The chemical problem at this site is that greasy and polar groups sit side by side. The target, a nuclear transport factor 2 family protein from Chitinophaga, mixes aromatic and aliphatic side chains with amides, hydroxyls and charges, which are costly to strip of water unless given a new partner.

Target sequence: MQHPILLTACFLTLCLFSAQAQDADQNALRNHNADWIQAYPEKDTSVIARIAADDMVMISATGTRMSKKDLIRNVAKPVNPITSATIDNVDIRVRGNIGIVTAEVEFTIMVNGKETIVKNNYMDVYEKRDGRWIAIAAHVTRLSK

The starting design is a 66-residue helical minibinder: DEEKEKKKEKILQYLIDLQKKISEAKDNGEDPSEIEKQFKKAMEFYIKNFGEDPDEFLADYFNFIK

Predicted complex (target, then binder):
């Protein structure tokens, strides 16, 4: 026969561990989001190679379907140089092994020597695999200016 | 107005093609200066004739960024 005080202490301990696990997932996804966005001005393809699933699909703001290979190439060799990127309005939702990140991003991009500001809203879908969050899909919408 | 939109699309496609050539020249270690001059002139023509700046579209078209 279980003692009520022992059951209550066990339940409270399990709740604390669950909350810590959710905080870790939130932090990991937040870090992945920040790292990905900064990979553009830094041209750091290793970030994309590490975070993106091999079969990842991204739909760009212009409606182009992009593979992981395409994502890596465009970080390495952008047609228009990207000089800075800032993130805003980050929302992270974790549902079991699925994580959904939405955010707004503002890029400064050089078009023929002129600074141009591009603002996008995106949704990234992550799957937790072997303790690691891997990006499996993304969709980008250009915010109208 | 259909004719105006077709002309606008043609010039926009020309700008897109010039951006690609500039990028390819740089990747190959070639001097893109003459192509950059052509791009600048076409940009000025587009803005003057259509009253809008395609910069955001052009910036995003080949970068495929978040």
């Amino acid at each position: 026969m279980q003692h009520p005080i022992l059951l209550t202490a066990c339940f409270l301990t399990l709740c604390l561990f669950s909350a810590q696990a959710q905080d870790a997932d939130q932090n990991a996804l937040r870090n992945h989001n920040a790292d990905w966005i900064q990979a553009y001005p830094e041209k750091d393809t290793s970030v994309i190679a590490r975070i993106a699933a091999d079969d990842m699909v991204m739909i760009s703001a212009t409606g182009t379907r992009m593979s992981k290979k395409d994502l890596i190439r465009n970080v390495a060799k952008p047609v228009n140089p990207i000089t800075s990127a800032t993130i805003d309005n980050v929302d992270i939702r974790v549902r079991g092994n699925i994580g959904i990140v939405t955010a707004e991003v503002e890029f400064t991009i050089m078009v023929n020597g002129k600074e141009t500001i591009v603002k996008n809203n995106y949704m990234d879908v992550y799957e937790k695999r072997d303790g690691r969050w891997i990006a499996i899909a993304a969709h980008v919408t250009r915010l109208s200016k | 107005d259909e004719e105006k939109e077709k002309k606008k699309e043609k010039i926009l496609q020309y700008l897109i093609d010039l951006q690609k050539k500039i990028s390819e020249a740089k990747d190959n270690g070639e001097d893109p200066s003459e192509i950059e001059k052509q791009f600048k002139k076409a940009m000025e023509f587009y803005i003057k004739n259509f009253g809008e700046d395609p910069d955001e579209f052009l910036a995003d078209y080949f970068n495929f960024i978040k």

All structures and binding effects here are computed predictions, so experiments might show something different. Each trial is made from, and compared with, the best design so far, called the reference.

## Trial 1: positions 64 and 65

The variant with glutamine in place of Phe64 and phenylalanine in place of Ile65 behaves as an improved binder in the prediction. In the binder's tail, Gln64 still lies against the target's Ser60 and Met66, and adds hydrogen bonds to Thr62, Thr64 and, through the backbone, Asn74. Phe65 keeps the target's Tyr40 and Phe107, reaches Ile82 and makes a backbone hydrogen bond to Asn120. Better polar pairing and fuller packing could both contribute, and both changes carry forward.

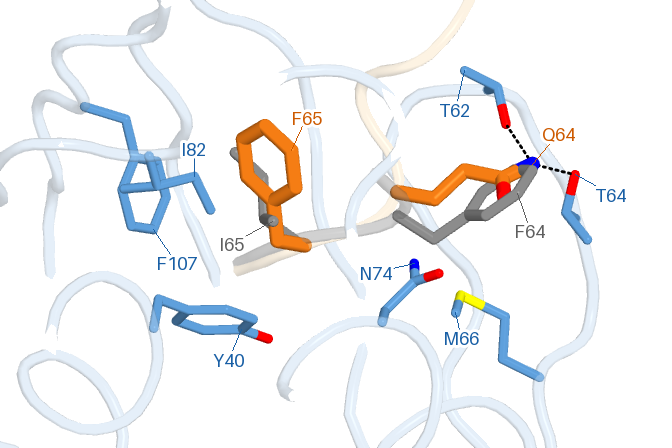
Glutamine in place of Phe64 and phenylalanine in place of Ile65, with old side chains gray, new ones orange and target residues, including Tyr40, Thr64 and Phe107, blue. Dashes in these pictures mark polar contacts in a single prediction; only those that persist from model to model count as bonds in the text.

## Trial 2: positions 60 and 65

Built with glutamine in place of Asp60 and isoleucine in place of Phe65, this variant is predicted to bind neither more strongly nor more weakly. On helix 3, Gln60 trades a salt bridge with the target's Arg142 for contact with Val118 and a hydrogen bond to Asn120. Ile65 lets go of target Ile82 and Asn120. Gains may offset losses, and the reference stays.

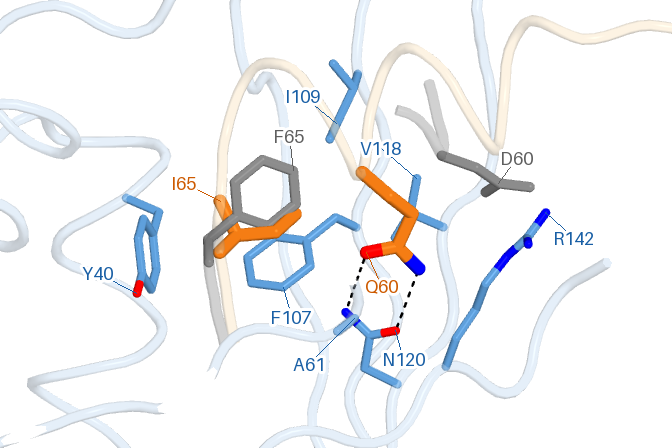
Glutamine in place of Asp60 and isoleucine in place of Phe65, with target Phe107, Asn120 and Arg142.

## Trial 3: positions 27 and 63

With glutamine in place of Asp27 and tyrosine in place of Asn63, the binder is expected to hold on far more loosely. In the reference, Asp27 on helix 1 touches the target's Lys77, while Asn63 in the tail hydrogen-bonds to target Asn120. The variant cannot be placed reliably, so crowding by tyrosine is only a guess. Neither change is kept.

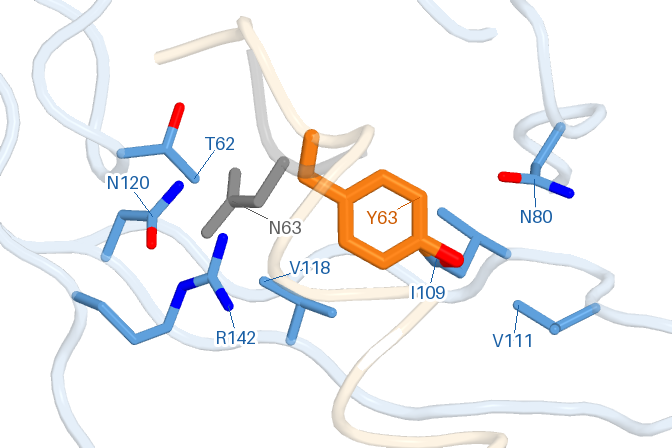
Tyrosine in place of Asn63, with target Ile109, Val118 and Asn120.

## Trial 4: positions 43 and 64

With lysine in place of Met43 and phenylalanine in place of Gln64, predicted binding persists essentially unchanged. Met43 on helix 2 only grazes the target's Asn112, and lysine finds no lasting partner. Phe64 replaces glutamine's hydrogen bonds with packing against the same target residues, Thr62, Thr64 and Asn74, perhaps an even trade. The reference stands.

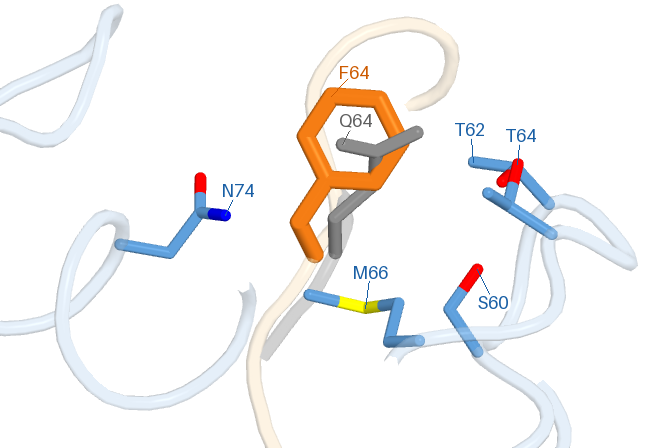
Phenylalanine in place of Gln64, with target Thr62, Thr64, Met66 and Asn74.

## Trial 5: position 55

Threonine in place of Asp55 helps predicted binding. In the reference, this helix 3 residue rests on the target's Val111, while threonine also reaches Lys114 and Thr116. Its methyl group and lack of charge probably suit this partly nonpolar strand surface better than a carboxylate does. The change is kept.

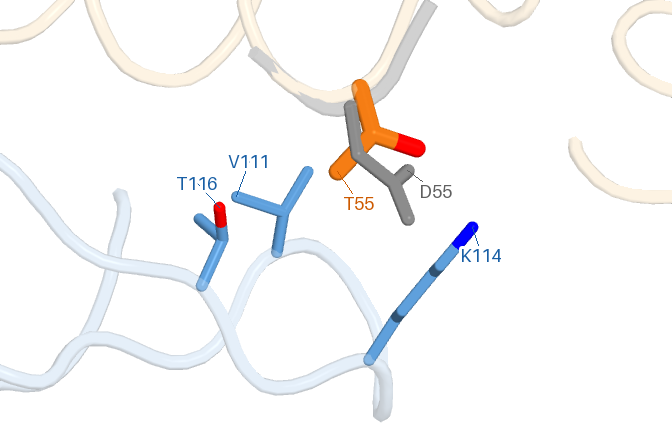
Threonine in place of Asp55, with target Val111, Lys114 and Thr116.

## Trial 6: positions 59 and 61

Phenylalanine in place of Ala59 and leucine in place of Tyr61 produce much weaker computed binding. On helix 3, Ala59 lightly brushes the target's Asn80, Ile109, Val111, Thr116 and Val118, and Tyr61 skims target Thr62. A ring may not fit where alanine sits, but the variant gives no trustworthy complex to inspect. Both changes are dropped.

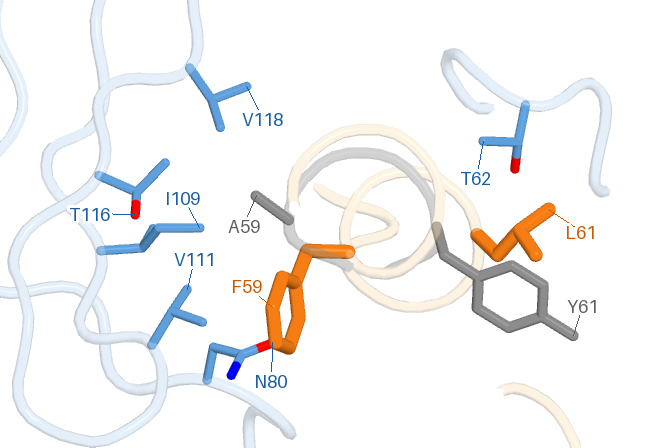
Phenylalanine in place of Ala59 and leucine in place of Tyr61, with target Thr62, Ile109 and Val118.

## Trial 7: position 66

The variant with isoleucine in place of Lys66 is modelled as a compromised binder. The terminal lysine lies among the target's Trp36, Ile37, Tyr40, Met58 and Tyr122, and forms a salt bridge with Asp124. Isoleucine retains much of the packing but loses that bridge and the backbone hydrogen bonds to target Tyr40 and Asn120. The pocket seems to suit a long hydrocarbon chain with a positive tip, and Lys66 stays.

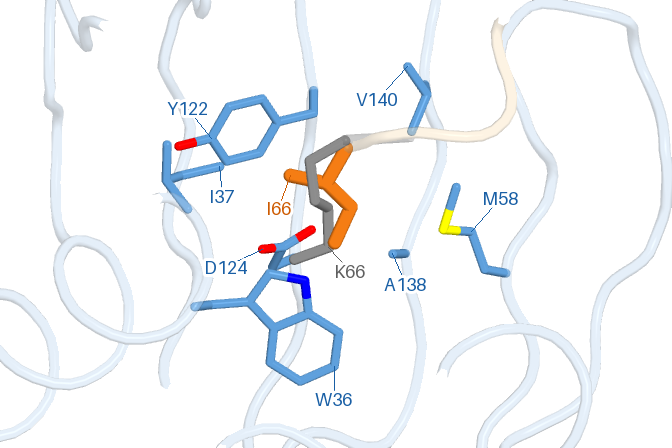
Isoleucine in place of Lys66, with target Trp36, Tyr122 and Asp124.

## Trial 8: positions 64 and 65

Built with phenylalanine in place of Gln64 and isoleucine in place of Phe65, this variant is predicted to be much the weaker binder. Restoring the original tail removes hydrogen bonds to the target's Thr64 and Asn74, along with packing against Pro78 and Ile82. Each reversal is tolerated in other company, in trials 2 and 4, so losing both may be what matters. The reference stays.

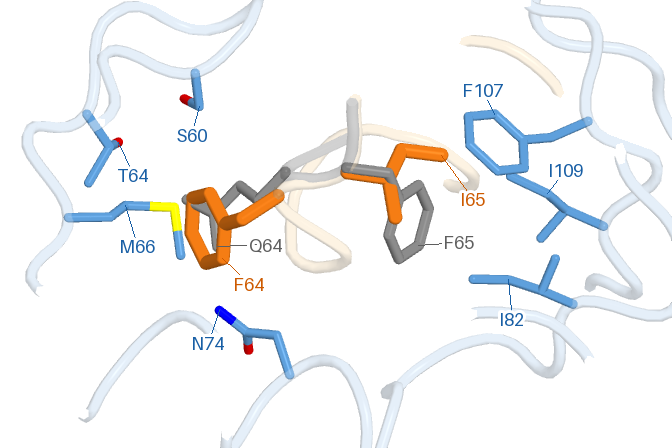
Phenylalanine in place of Gln64 and isoleucine in place of Phe65, with target Thr64, Asn74 and Ile82.

## Trial 9: position 20

With isoleucine in place of Lys20, the binder is expected to hold on about as tightly as the reference. Neither side chain at this helix 1 position engages the target consistently, which probably explains the indifference. Lys20 remains.

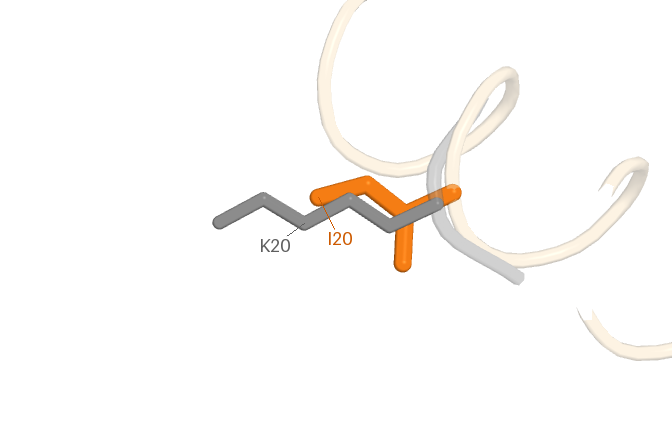
Isoleucine in place of Lys20, with no target residue near enough to draw.

## Trial 10: positions 43 and 58

With aspartate in place of Met43 and valine in place of Leu58, binding is predicted to strengthen. Asp43 gives a previously idle helix 2 position a salt bridge to the target's Lys114, which also gains a hydrogen bond with binder Thr55. On helix 3, Val58 touches target Val111 just as leucine does. The charge pair is the more obvious explanation, but it is not tested alone. Both changes carry forward.

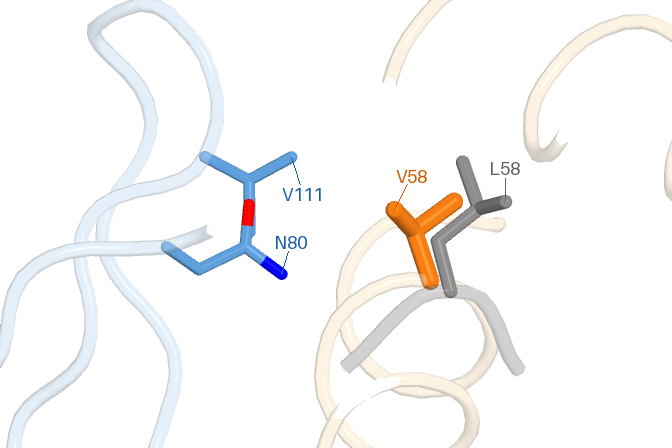
Valine in place of Leu58, with target Asn80 and Val111.

## Trial 11: positions 62 and 65

Leucine in place of Phe62 and glutamine in place of Phe65 hurt predicted binding badly. Leu62 on helix 3 still meets the target's Val79. Gln65 stays among target Tyr40, Ile82 and Phe107 but loses Pro78 and Ile109, gaining a backbone hydrogen bond to Asn120. An amide probably suits this greasy patch poorly, though the lost ring at 62 may also count. Neither change is kept.

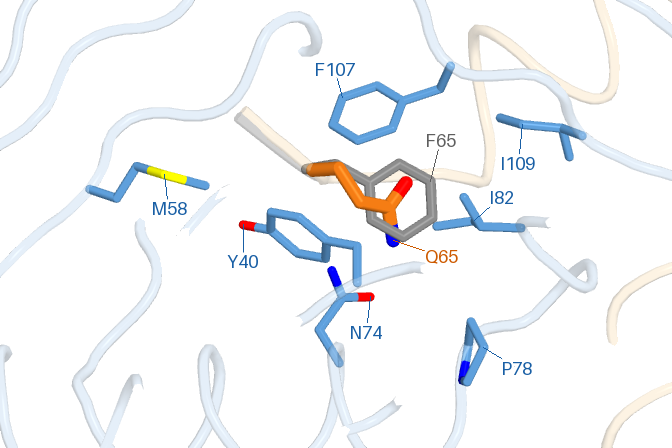
Glutamine in place of Phe65, with target Tyr40, Ile82 and Phe107.

## Trial 12: positions 64 and 65

Threonine in place of Gln64 and aspartate in place of Phe65 produce far weaker modelled binding. The tail rearranges: Thr64 moves to the target's Phe107 and Asn120, while Asp65 turns toward target Met66, Leu71 and Asn74, staying beside Tyr40. A carboxylate's reluctance to be buried could drive this shift. The reference stands.

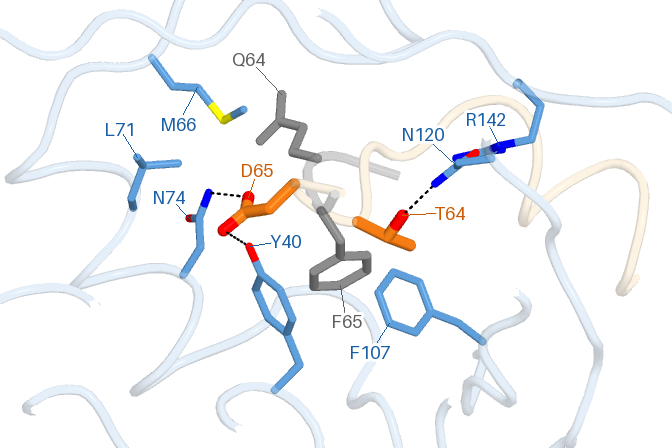
Threonine in place of Gln64 and aspartate in place of Phe65, with target Tyr40, Asn74 and Phe107.

## Trial 13: positions 23 and 27

The variant with glutamate in place of Ser23 and asparagine in place of Asp27 behaves as a poorer binder in the prediction. On helix 1, Glu23 keeps serine's contact with the target's Val79, and Asn27 settles against target Lys77. Binder Gln19 loses its hydrogen bond to target Asn112. Adding charge beside valine or removing it near lysine might cost something, but the contacts leave the cause unclear. Both changes are dropped.

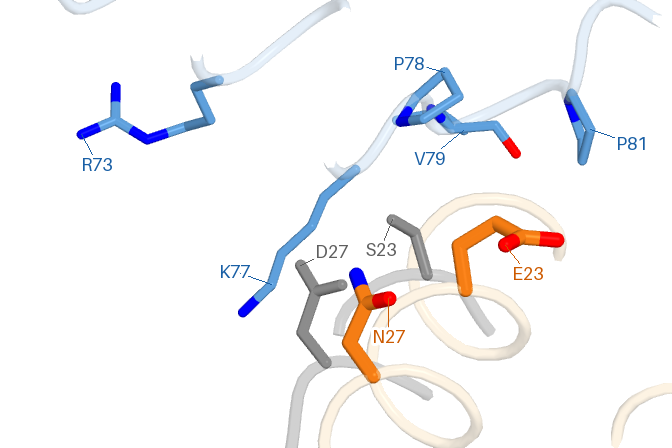
Glutamate in place of Ser23 and asparagine in place of Asp27, with target Arg73, Lys77 and Val79.

## Trial 14: positions 60 and 63

With glutamate in place of Asp60 and phenylalanine in place of Asn63, binding is expected to weaken sharply. Glu60 preserves the salt bridge to the target's Arg142. Phe63 gains packing against target Phe107, Ile109 and Val118 but gives up the hydrogen bond to Asn120. Together with trial 3, this casts suspicion on rings at 63, though neither trial isolates them. The reference stays.

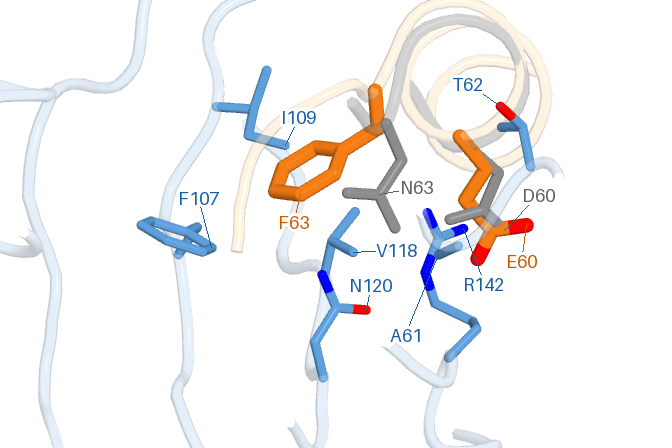
Glutamate in place of Asp60 and phenylalanine in place of Asn63, with target Phe107, Asn120 and Arg142.

## Trial 15: positions 19 and 36

With valine in place of Gln19 and serine in place of Glu36, the binder is predicted to hold on more tightly. Val19 on helix 1 exchanges hydrogen bonds to the target's Asn80 and Asn112 for nonpolar contact with Val79. On helix 2, where glutamate has no stable partner, Ser36 takes over hydrogen bonding to target Asn112. The changes may complement each other, and both are kept.

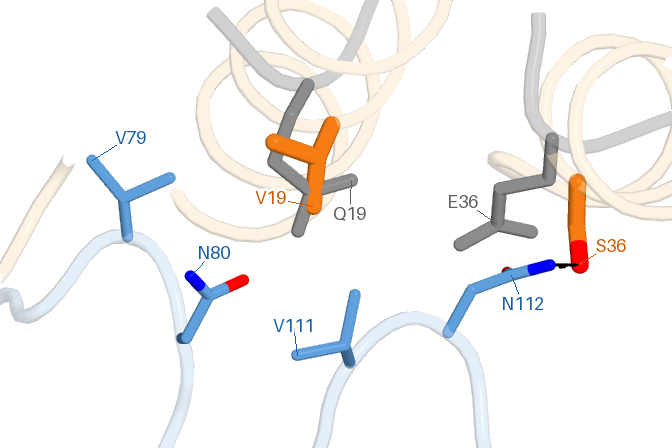
Valine in place of Gln19 and serine in place of Glu36, with target Val79 and Asn112.

## Trial 16: positions 19 and 59

Leucine in place of Val19 and glutamate in place of Ala59 hurt computed binding. Leu19 shifts from the target's Val79 to Val111, which loses contact with binder Phe39 and Val58. Glu59 extends beyond target Ile109 to Val111, Thr116 and Val118. Crowding, or charge on a largely nonpolar surface, may outweigh the added contact. Neither change is kept.

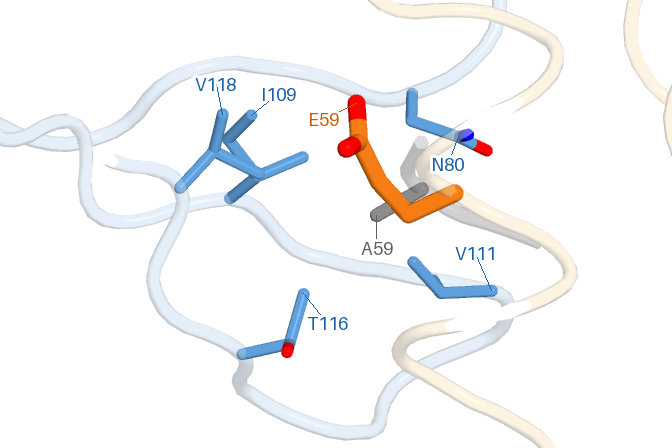
Glutamate in place of Ala59, with target Ile109, Val111 and Val118.

## Trial 17: positions 19 and 62

Asparagine in place of Val19 and threonine in place of Phe62 produce much weaker predicted binding. Both new residues hydrogen-bond to the target's Asn80, but Asn19 leaves target Val79 and threonine offers it less surface than a ring. The new bonds probably fail to repay the lost hydrophobic cover. The reference stands.

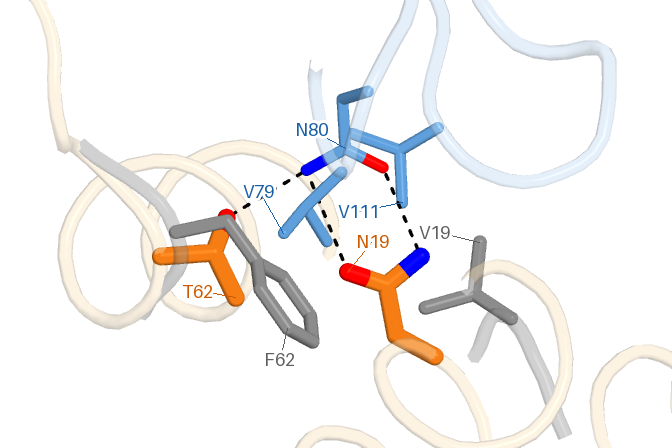
Asparagine in place of Val19 and threonine in place of Phe62, with target Val79 and Asn80.

## Trial 18: position 56

The variant with glutamine in place of Glu56 is modelled as roughly equivalent to the reference. This helix 3 residue swaps a salt bridge with the target's Arg142 for a hydrogen bond to the backbone of target Ile117, apparently a fair exchange. Glu56 remains.

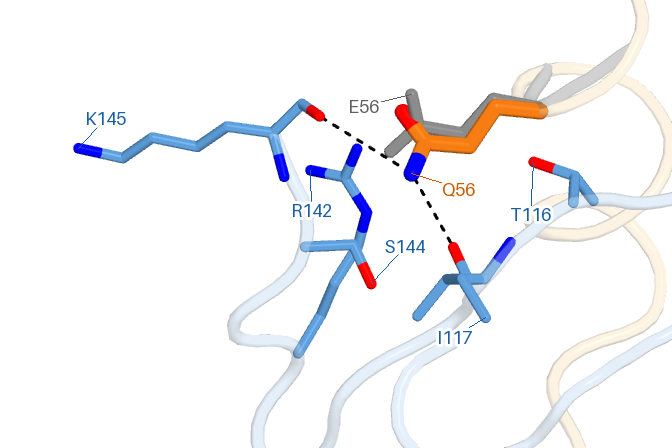
Glutamine in place of Glu56, with target Ile117 and Arg142.

## What the predictions favor

The best design overall comes from trial 15: DEEKEKKKEKILQYLIDLVKKISEAKDNGEDPSEISKQFKKADEFYIKNFGEDPTEFVADYFNQFK

It carries Val19, Ser36, Asp43, Thr55, Val58, Gln64 and Phe65. Its complex is modelled with confidence, and it is predicted to bind far better than the starting design.

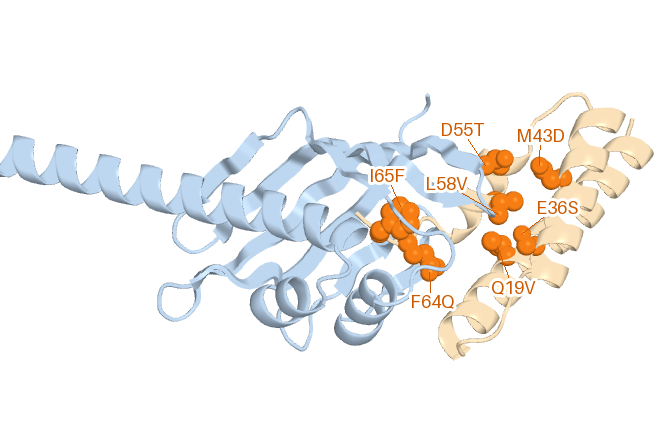
The final complex, with the target pale blue, the binder pale orange and side chains that differ from the start as orange spheres.

The predictions favor a binder tail that matches the site's mixed chemistry. Lys66 crosses a hydrophobic pocket to the target's Asp124, Phe65 covers the patch around target Tyr40 and Phe107, and the amides Asn63 and Gln64 supply hydrogen bonds. Phenylalanine at 64 and isoleucine at 65 are tolerated in separate variants but fare badly together.

On the helices, they favor nonpolar Val19 and Phe62 over the target's Val79, and compact Thr55, Val58 and Ala59 against the strand bearing target Ile109 and Val111. Around these, Ser36 pairs with target Asn112, Asp43 with target Lys114, and Asp60 with target Arg142. Binder positions 20 and 56 appear more forgiving.

They argue against replacing Lys66 with a purely hydrophobic residue, and against rings at 63, larger residues at 59, polar residues at 65, shrinking Phe62 or neutralizing Asp27. Among the gains and losses, only those at 55 and 66 rest on single changes, so treat the others as inferences from pairs.